# Reading an antibody interface with a ribonuclease P protein

The starting design is an antibody Fv, a paired heavy and light variable domain, set against the ribonuclease P protein component of an unclassified Oleiphilus.

Target sequence: MTETSDKTFPKSIRLLNAKDYSEVFSSVDIKISTQFFLCLARKRHDTNPRLGIIVAKKNVRLAVNRNRVKRLLRESFRHHKQDIPSYDIVLLAKHSSNQAEAEKISKELQYVWRKLKQKAKS

Starting design: VH: QVQLQQPGAELVQPGTSVRLSCKASGYGISPPVTHWVKQRPGQGLEWIGEISQKNDKTNYNEKFKTKATLTVDKSSSTAYMQLSSLTSEDSAVYYCTRYDIEIYLFAYWGQGTLVTVSA VL: DIQMTQSPASLSASVGETVTITCRASGNIDIILAWYQQKQGKSPQLLVYNAKDLADGVPSRFSGSESGTQYSLKINSLQPEDFGSYYCQHDDNNLYTFGSGTKLELK

The two are predicted to dock like this:
Amino acid sequence: MTETSDKTFPKSIRLLNAKDYSEVFSSVDIKISTQFFLCLARKRHDTNPRLGIIVAKKNVRLAVNRNRVKRLLRESFRHHKQDIPSYDIVLLAKHSSNQAEAEKISKELQYVWRKLKQKAKS
Amino acid sequence: QVQLQQPGAELVQPGTSVRLSCKASGYGISPPVTHWVKQRPGQGLEWIGEISQKNDKTNYNEKFKTKATLTVDKSSSTAYMQLSSLTSEDSAVYYCTRYDIEIYLFAYWGQGTLVTVSA
Amino acid sequence: DIQMTQSPASLSASVGETVTITCRASGNIDIILAWYQQKQGKSPQLLVYNAKDLADGVPSRFSGSESGTQYSLKINSLQPEDFGSYYCQHDDNNLYTFGSGTKLELK
Repeated sequence: MTETSDKTFPKSIRLLNAKDYSEVFSSVDIKISTQFFLCLARKRHDTNPRLGIIVAKKNVRLAVNRNRVKRLLRESFRHHKQDIPSYDIVLLAKHSSNQAEAEKISKELQYVWRKLKQKAKS
Repeated sequence: QVQLQQPGAELVQPGTSVRLSCKASGYGISPPVTHWVKQRPGQGLEWIGEISQKNDKTNYNEKFKTKATLTVDKSSSTAYMQLSSLTSEDSAVYYCTRYDIEIYLFAYWGQGTLVTVSA
Repeated sequence: DIQMTQSPASLSASVGETVTITCRASGNIDIILAWYQQKQGKSPQLLVYNAKDLADGVPSRFSGSESGTQYSLKINSLQPEDFGSYYCQHDDNNLYTFGSGTKLELK
């Protein structure tokens, strides 16, 4: 289905390697800190945003929980990418995201996307 | 872990310039950005600015914009801060520091360089 | 500009006491907040990041908390090695600000 394929997580909307992450870290234009996440964003000259995810073992010890957080992040990004401005985005999961309820995570990610759009227009 | 090496002390005269160095070594999980922090004797910490080792991009605290100039030498993994037109107000310990990538906060600190400006 | 007001400026306490140090932001902002310990003659060391997460090797007697625009560092059952200076620090859109500091002295 066309809507479903637009909501997949293809390589064109992902940060793919250490170099991509390093480019964001070296020139962060927008930072958003919430209970569960730190969002670092660098402006792009392309038409679509890209997402990179960091869920460190020191913050989320169990692999099953790390994979759950990553899945929720990807799903939220996929579903909202039309409203997300063209930035390279690194989302870093905080320790508090460990075992956090999926509904709370999803609500906070909606806030992150809204705030990013707001800060991008400044 | 990431280690930051700074010279221990610099004795300089008023009106001159000094260039402080910060050499990074070890296996880094830090972002390629070096930050500089000033601490006058018996006083608190002030952030001076940051520079990217990767693209040379700088960001300065406005208070220090005309006092400090940040540069990097990518081949030696060394960041530099030049302090110009030195006065007694510039006598302080100057730290370099870097983030840990997974917590994105100042986790790695140099031991600091004591700059003494005296006639 | 957002300011961080740190209190108290100095504090005398005995080993075994519990103390609390606070930082208050002057307004609502997205804050990346940390706490640092600095022993005399030494570099600052990270204690707490993200307001309440302990850095590696930090004893559990340290804890961080937040309520509104107020951030607190609590030290339960002070030990001799805990005396020194404490600073909060925030990152507000690439402007990095340290609190004025709290000197914790042995009574």

Residues are numbered sequentially along each chain, not by an antibody numbering scheme. The structures and every shift in binding described here come from computation, not experiment.

The heavy CDR1 and CDR2 loops lie along a target helix bearing S22, E23, F25 and S26. Heavy CDR3 reaches from target F25 to the strand residues L38 and L40 and the loop residue K58. Light CDR3 gathers around target K31. Each trial changes the parent sequence, meaning the best design so far.

## Light CDR3 and heavy CDR3

Q: Light D91, in CDR3, rests against target K31 and forms a salt bridge with it. What does light D91N do?

A: It is predicted to bind worse, and the parent stays. Asparagine still lies against K31 and hydrogen-bonds to it, but the salt bridge is gone, as are some heavy CDR2 contacts with the helix. A neutral amide seems an incomplete substitute for a negative charge beside this lysine.

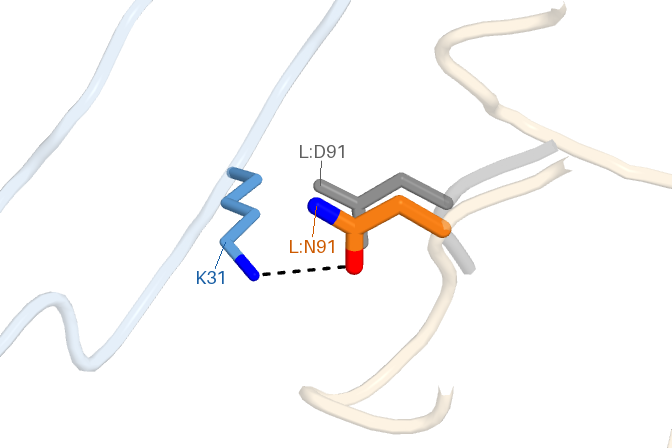
Light D91N beside target K31, with the old side chain in gray, the new one in orange and target residues in blue. Throughout, dashed lines are the polar contacts of just the one model drawn; the text counts only contacts that most of the models share.

Q: Heavy I101, in CDR3, leans on the ring of target F25. How does heavy I101V fare?

A: Predicted binding is essentially unchanged, so the mutation is not kept. Valine is a carbon smaller but still reaches F25, which probably preserves the useful hydrophobic contact. Elsewhere, light D30 gains a salt bridge to target K115 while heavy CDR2 loses some helix contacts.

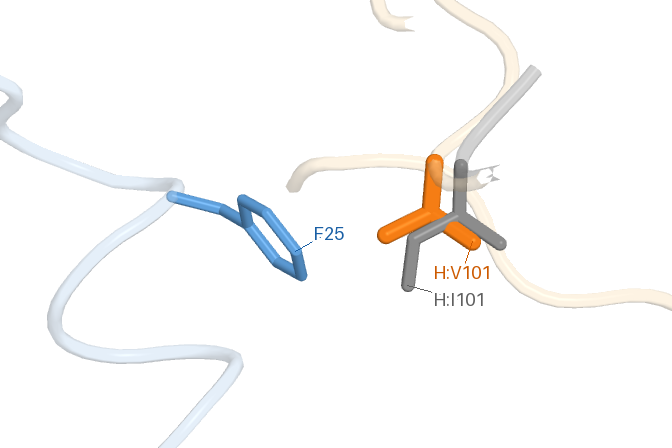
Heavy I101V next to target F25.

Q: Heavy Y104, also in CDR3, nestles among target F25, K31, L38 and L40. What follows from heavy Y104E?

A: The variant is far less likely to bind, by the model, and is dropped. It cannot be placed reliably on the target. Despite the nearby lysine, this patch is mostly nonpolar, and trading an aromatic ring for a carboxylate probably sacrifices packing while making the charge costly to bury.

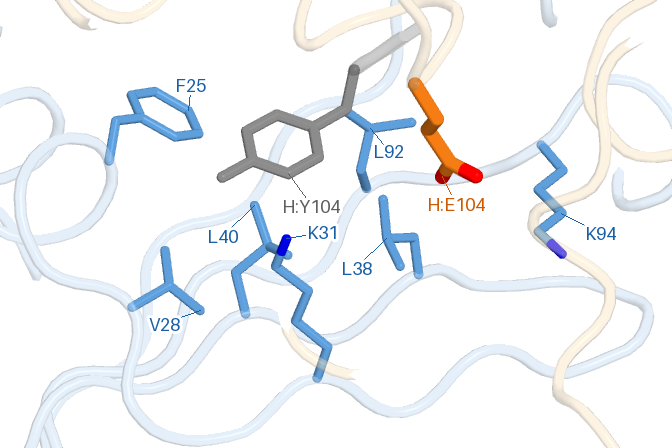
Heavy Y104E laid onto the parent's pose, with target F25, V28, K31, L38, L40, L92 and K94.

Q: Heavy D100 makes a salt bridge from CDR3 to target K58. What happens with heavy D100N?

A: The complex is predicted to be about as stable as before, and the parent stands. Asparagine holds no lasting contact with the target, so the bridge apparently contributes little. Heavy E102 and light D56 also pair with K58 and may cover the loss.

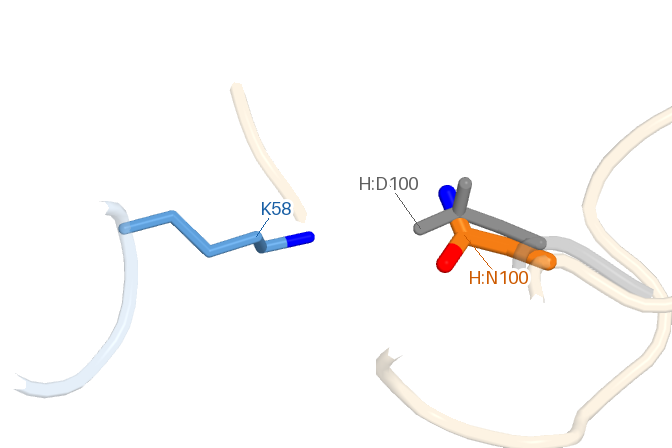
Heavy D100N near target K58.

Q: Heavy E102 lies against target A56 and K58, forming a salt bridge with the lysine. What is the effect of heavy E102G?

A: This mutation is predicted to stabilize the complex, and it joins the parent sequence. The side-chain contacts vanish, and the glycine backbone hydrogen-bonds to target N59. Glycine's small size and flexibility may let CDR3 settle closer. Heavy CDR2 also shifts: S52 gains a hydrogen bond to target S26, while N55 loses one and K57 loses its salt bridge to target D29.

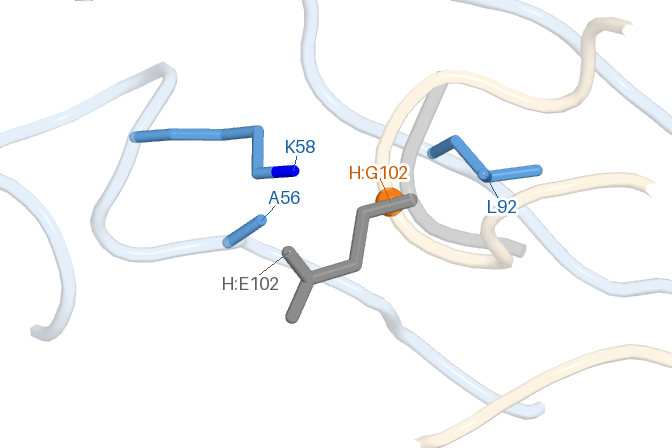
Heavy E102G with target A56, K58 and L92.

## The light-chain loops and the patch around target L38

Q: In the new parent, light I32 in CDR1 sits against target L38. How does light I32L compare?

A: It is predicted to bind much worse and is discarded. Leucine meets target S33 instead of L38. Heavy G102 loses its bond to target N59, and heavy I101 loses a contact with target I54. The isomers branch at different carbons, so shape probably matters here beyond hydrophobicity.

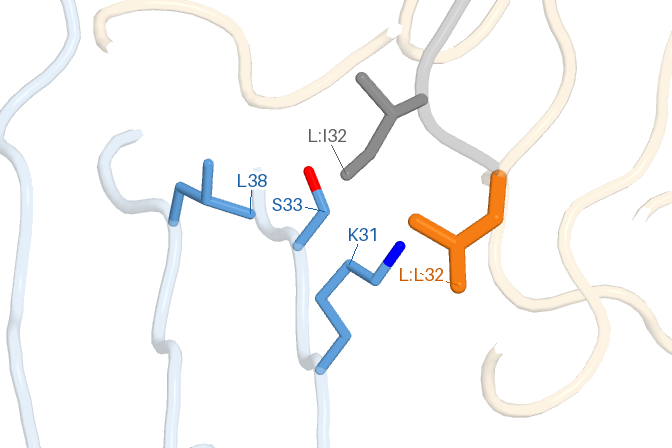
Light I32L among target K31, S33 and L38.

Q: Light D56, in CDR2, now only grazes target K58. What comes of light D56M?

A: By the model, binding becomes far less likely, so aspartate stays. Methionine finds no consistent partner on the target. Losing a negative charge near a lysine-rich surface may contribute, but the contacts do not explain so large an effect.

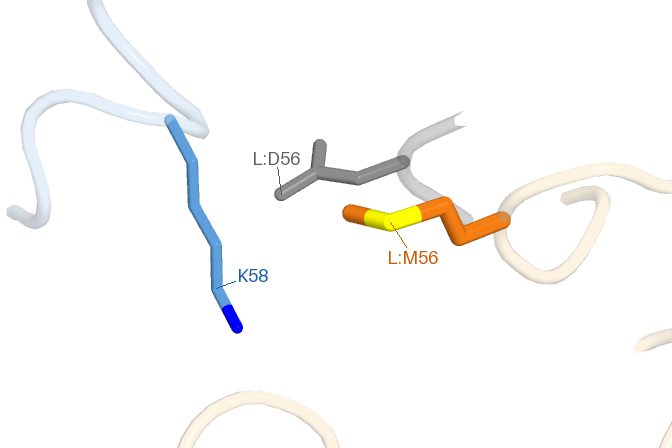
Light D56M near target K58.

Q: Light D91 still lies against target K31 and holds its salt bridge. What about light D91G?

A: The mutation is predicted to destabilize the complex severely and is rejected. No dependable binding arrangement emerges. Glycine removes the charge, as asparagine did, and also the side chain's packing and hydrogen bonding. Together, the two trials suggest that K31 favors a partner that both reaches it and offsets its charge.

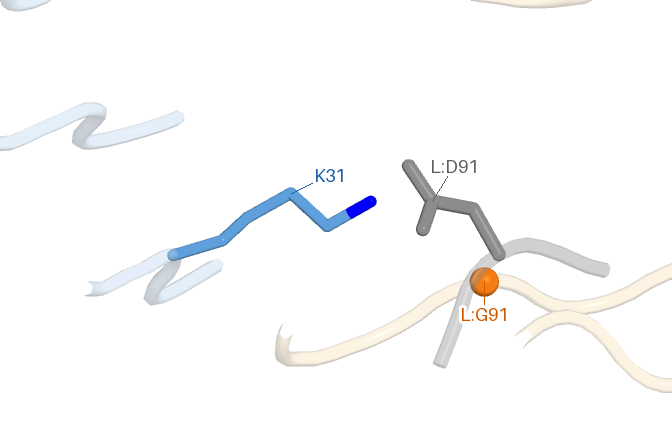
Light D91G beside target K31.

Q: Heavy Y104 continues to cover target F25, L38 and L40. What does heavy Y104H do?

A: Predicted binding is much worse, and tyrosine remains. The model settles on no convincing placement. Histidine is aromatic but smaller and more polar, so it probably covers this greasy patch poorly.

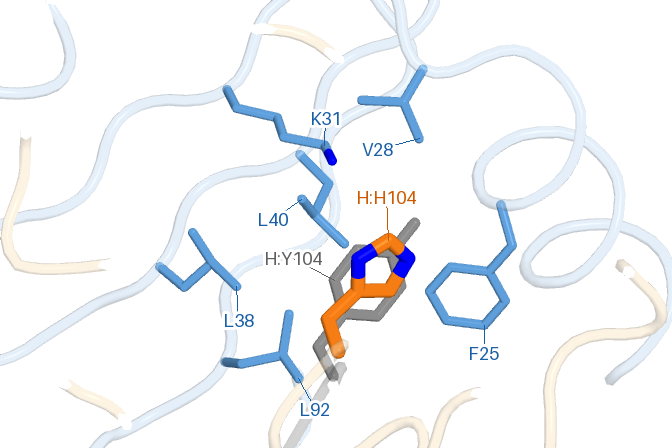
Heavy Y104H laid onto the parent's pose, with target F25, V28, K31, L38, L40 and L92.

## The target helix, the central patch and light CDR2

Q: Heavy P32, in CDR1, fits against target S22 and F25 on the helix. How does heavy P32F turn out?

A: It is much less likely to bind, by the model, and is set aside. Phenylalanine touches S22 but not F25. Heavy CDR3 loses its contacts with target I54 and N59, although heavy K54 gains polar contacts with the helix. Proline's compact, rigid ring may hold a loop shape that the bulkier residue disturbs.

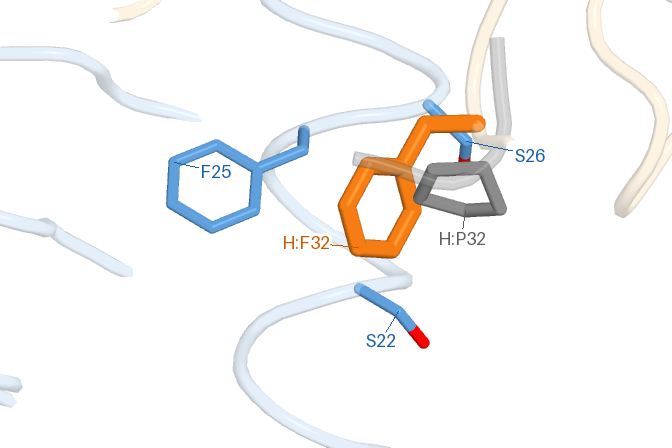
Heavy P32F with target S22, F25 and S26.

Q: Light D53, in CDR2, just brushes target H95. What results from light D53W?

A: The variant is predicted to bind worse, leaving the parent in place. Tryptophan makes no persistent contact with the target. It may give up a helpful charge without finding a surface to cover, though the contacts leave the cause unclear.

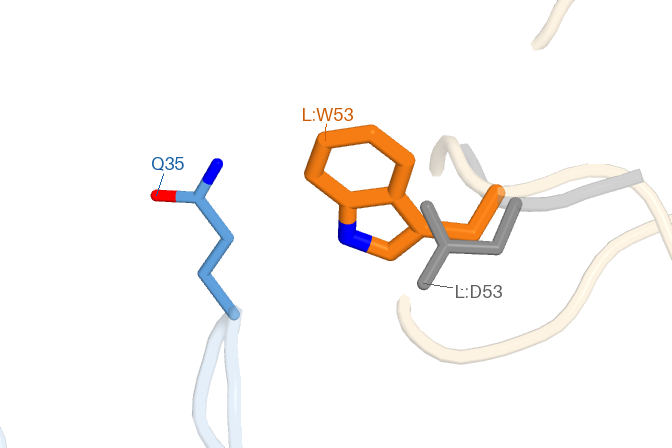
Light D53W near target Q35, with the old binder laid onto the new pose.

Q: Heavy Y104 spans target F25, L38 and L40. What happens with heavy Y104T?

A: A large destabilization of the complex is predicted, so the mutation is not adopted. Again, the position of the antibody is uncertain. Threonine is probably too short to span the patch. Glutamate, histidine and threonine all lack tyrosine's broad, largely nonpolar ring, which is the simplest shared explanation.

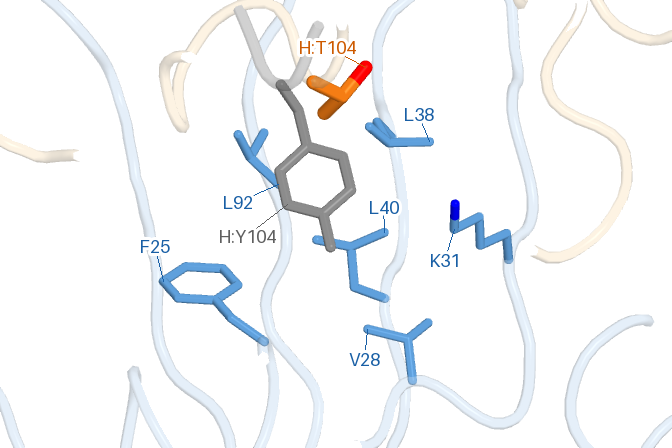
Heavy Y104T laid onto the parent's pose, with target F25, V28, K31, L38, L40 and L92.

Q: Light N50, in CDR2, rests against target K94. What is the effect of light N50K?

A: The model makes this variant far less likely to bind, and asparagine is retained. No trustworthy arrangement of the complex appears. A longer, positively charged side chain plausibly crowds and repels the target lysine.

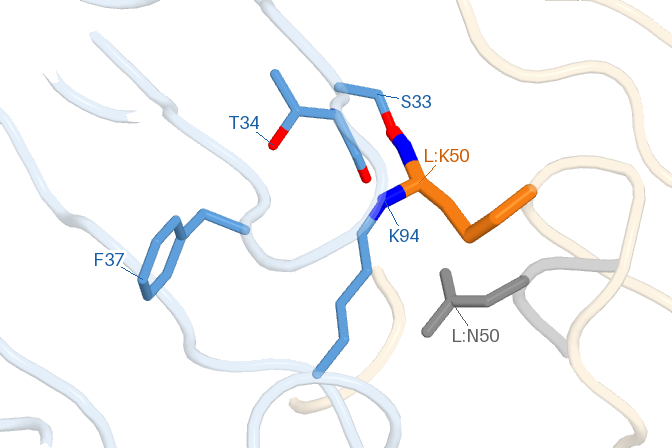
Light N50K with target S33, T34, F37 and K94.

Q: Heavy K54, in CDR2, touches target S22 on the helix. How does heavy K54Y fare?

A: It is predicted to bind much better and is carried into the parent sequence. Tyrosine lies along target K19, S22 and E23 and hydrogen-bonds to E23. Elsewhere, heavy I103 now meets target K58, and light D53 settles against target H95. The ring probably covers the helix more fully than a flexible lysine, and it removes a positive charge near K19.

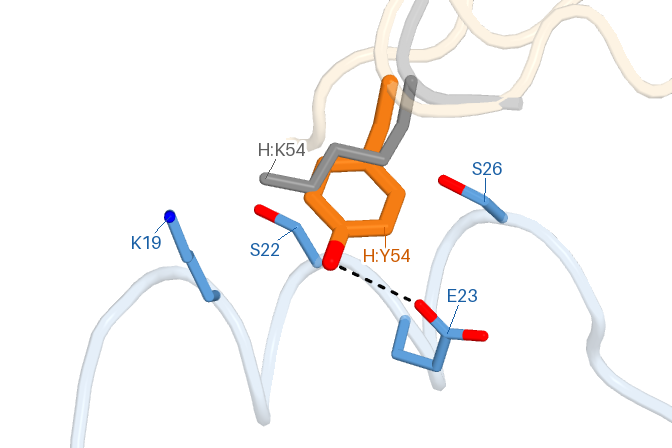
Heavy K54Y with target K19, S22, E23 and S26.

## What this target favors

The best design overall carries heavy E102G + K54Y. It is predicted to bind far better than the start, with a confidently modelled interface.

Final design: VH: QVQLQQPGAELVQPGTSVRLSCKASGYGISPPVTHWVKQRPGQGLEWIGEISQYNDKTNYNEKFKTKATLTVDKSSSTAYMQLSSLTSEDSAVYYCTRYDIGIYLFAYWGQGTLVTVSA VL: DIQMTQSPASLSASVGETVTITCRASGNIDIILAWYQQKQGKSPQLLVYNAKDLADGVPSRFSGSESGTQYSLKINSLQPEDFGSYYCQHDDNNLYTFGSGTKLELK

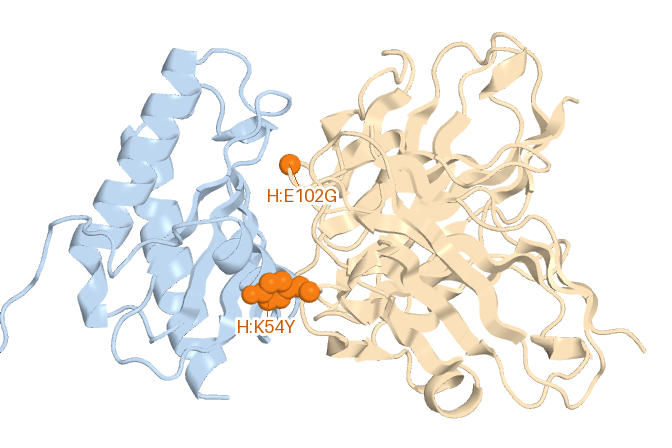
The final complex, with the target in pale blue, the binder in pale orange and side chains that differ from the start as orange spheres.

The predictions favor tyrosine at heavy 104 over target F25, L38 and L40, with isoleucine at light 32 beside L38. Target K31 prefers aspartate at light 91, supported by hydrogen bonds from light N94 and Y96. Along the helix, the model favors compact proline at heavy 32 and tyrosine at heavy 54. Glycine at heavy 102 suits the target loop around N59.

Heavy 101 tolerates valine and heavy 100 tolerates asparagine, each tested in the starting design. The predictions argue against smaller or more polar residues at heavy 104, leucine at light 32, loss of charge at light 91, bulk at heavy 32 and lysine facing target K94. They also disfavor the hydrophobic replacements tried at light D53 and D56, even though those aspartates made little contact when tested.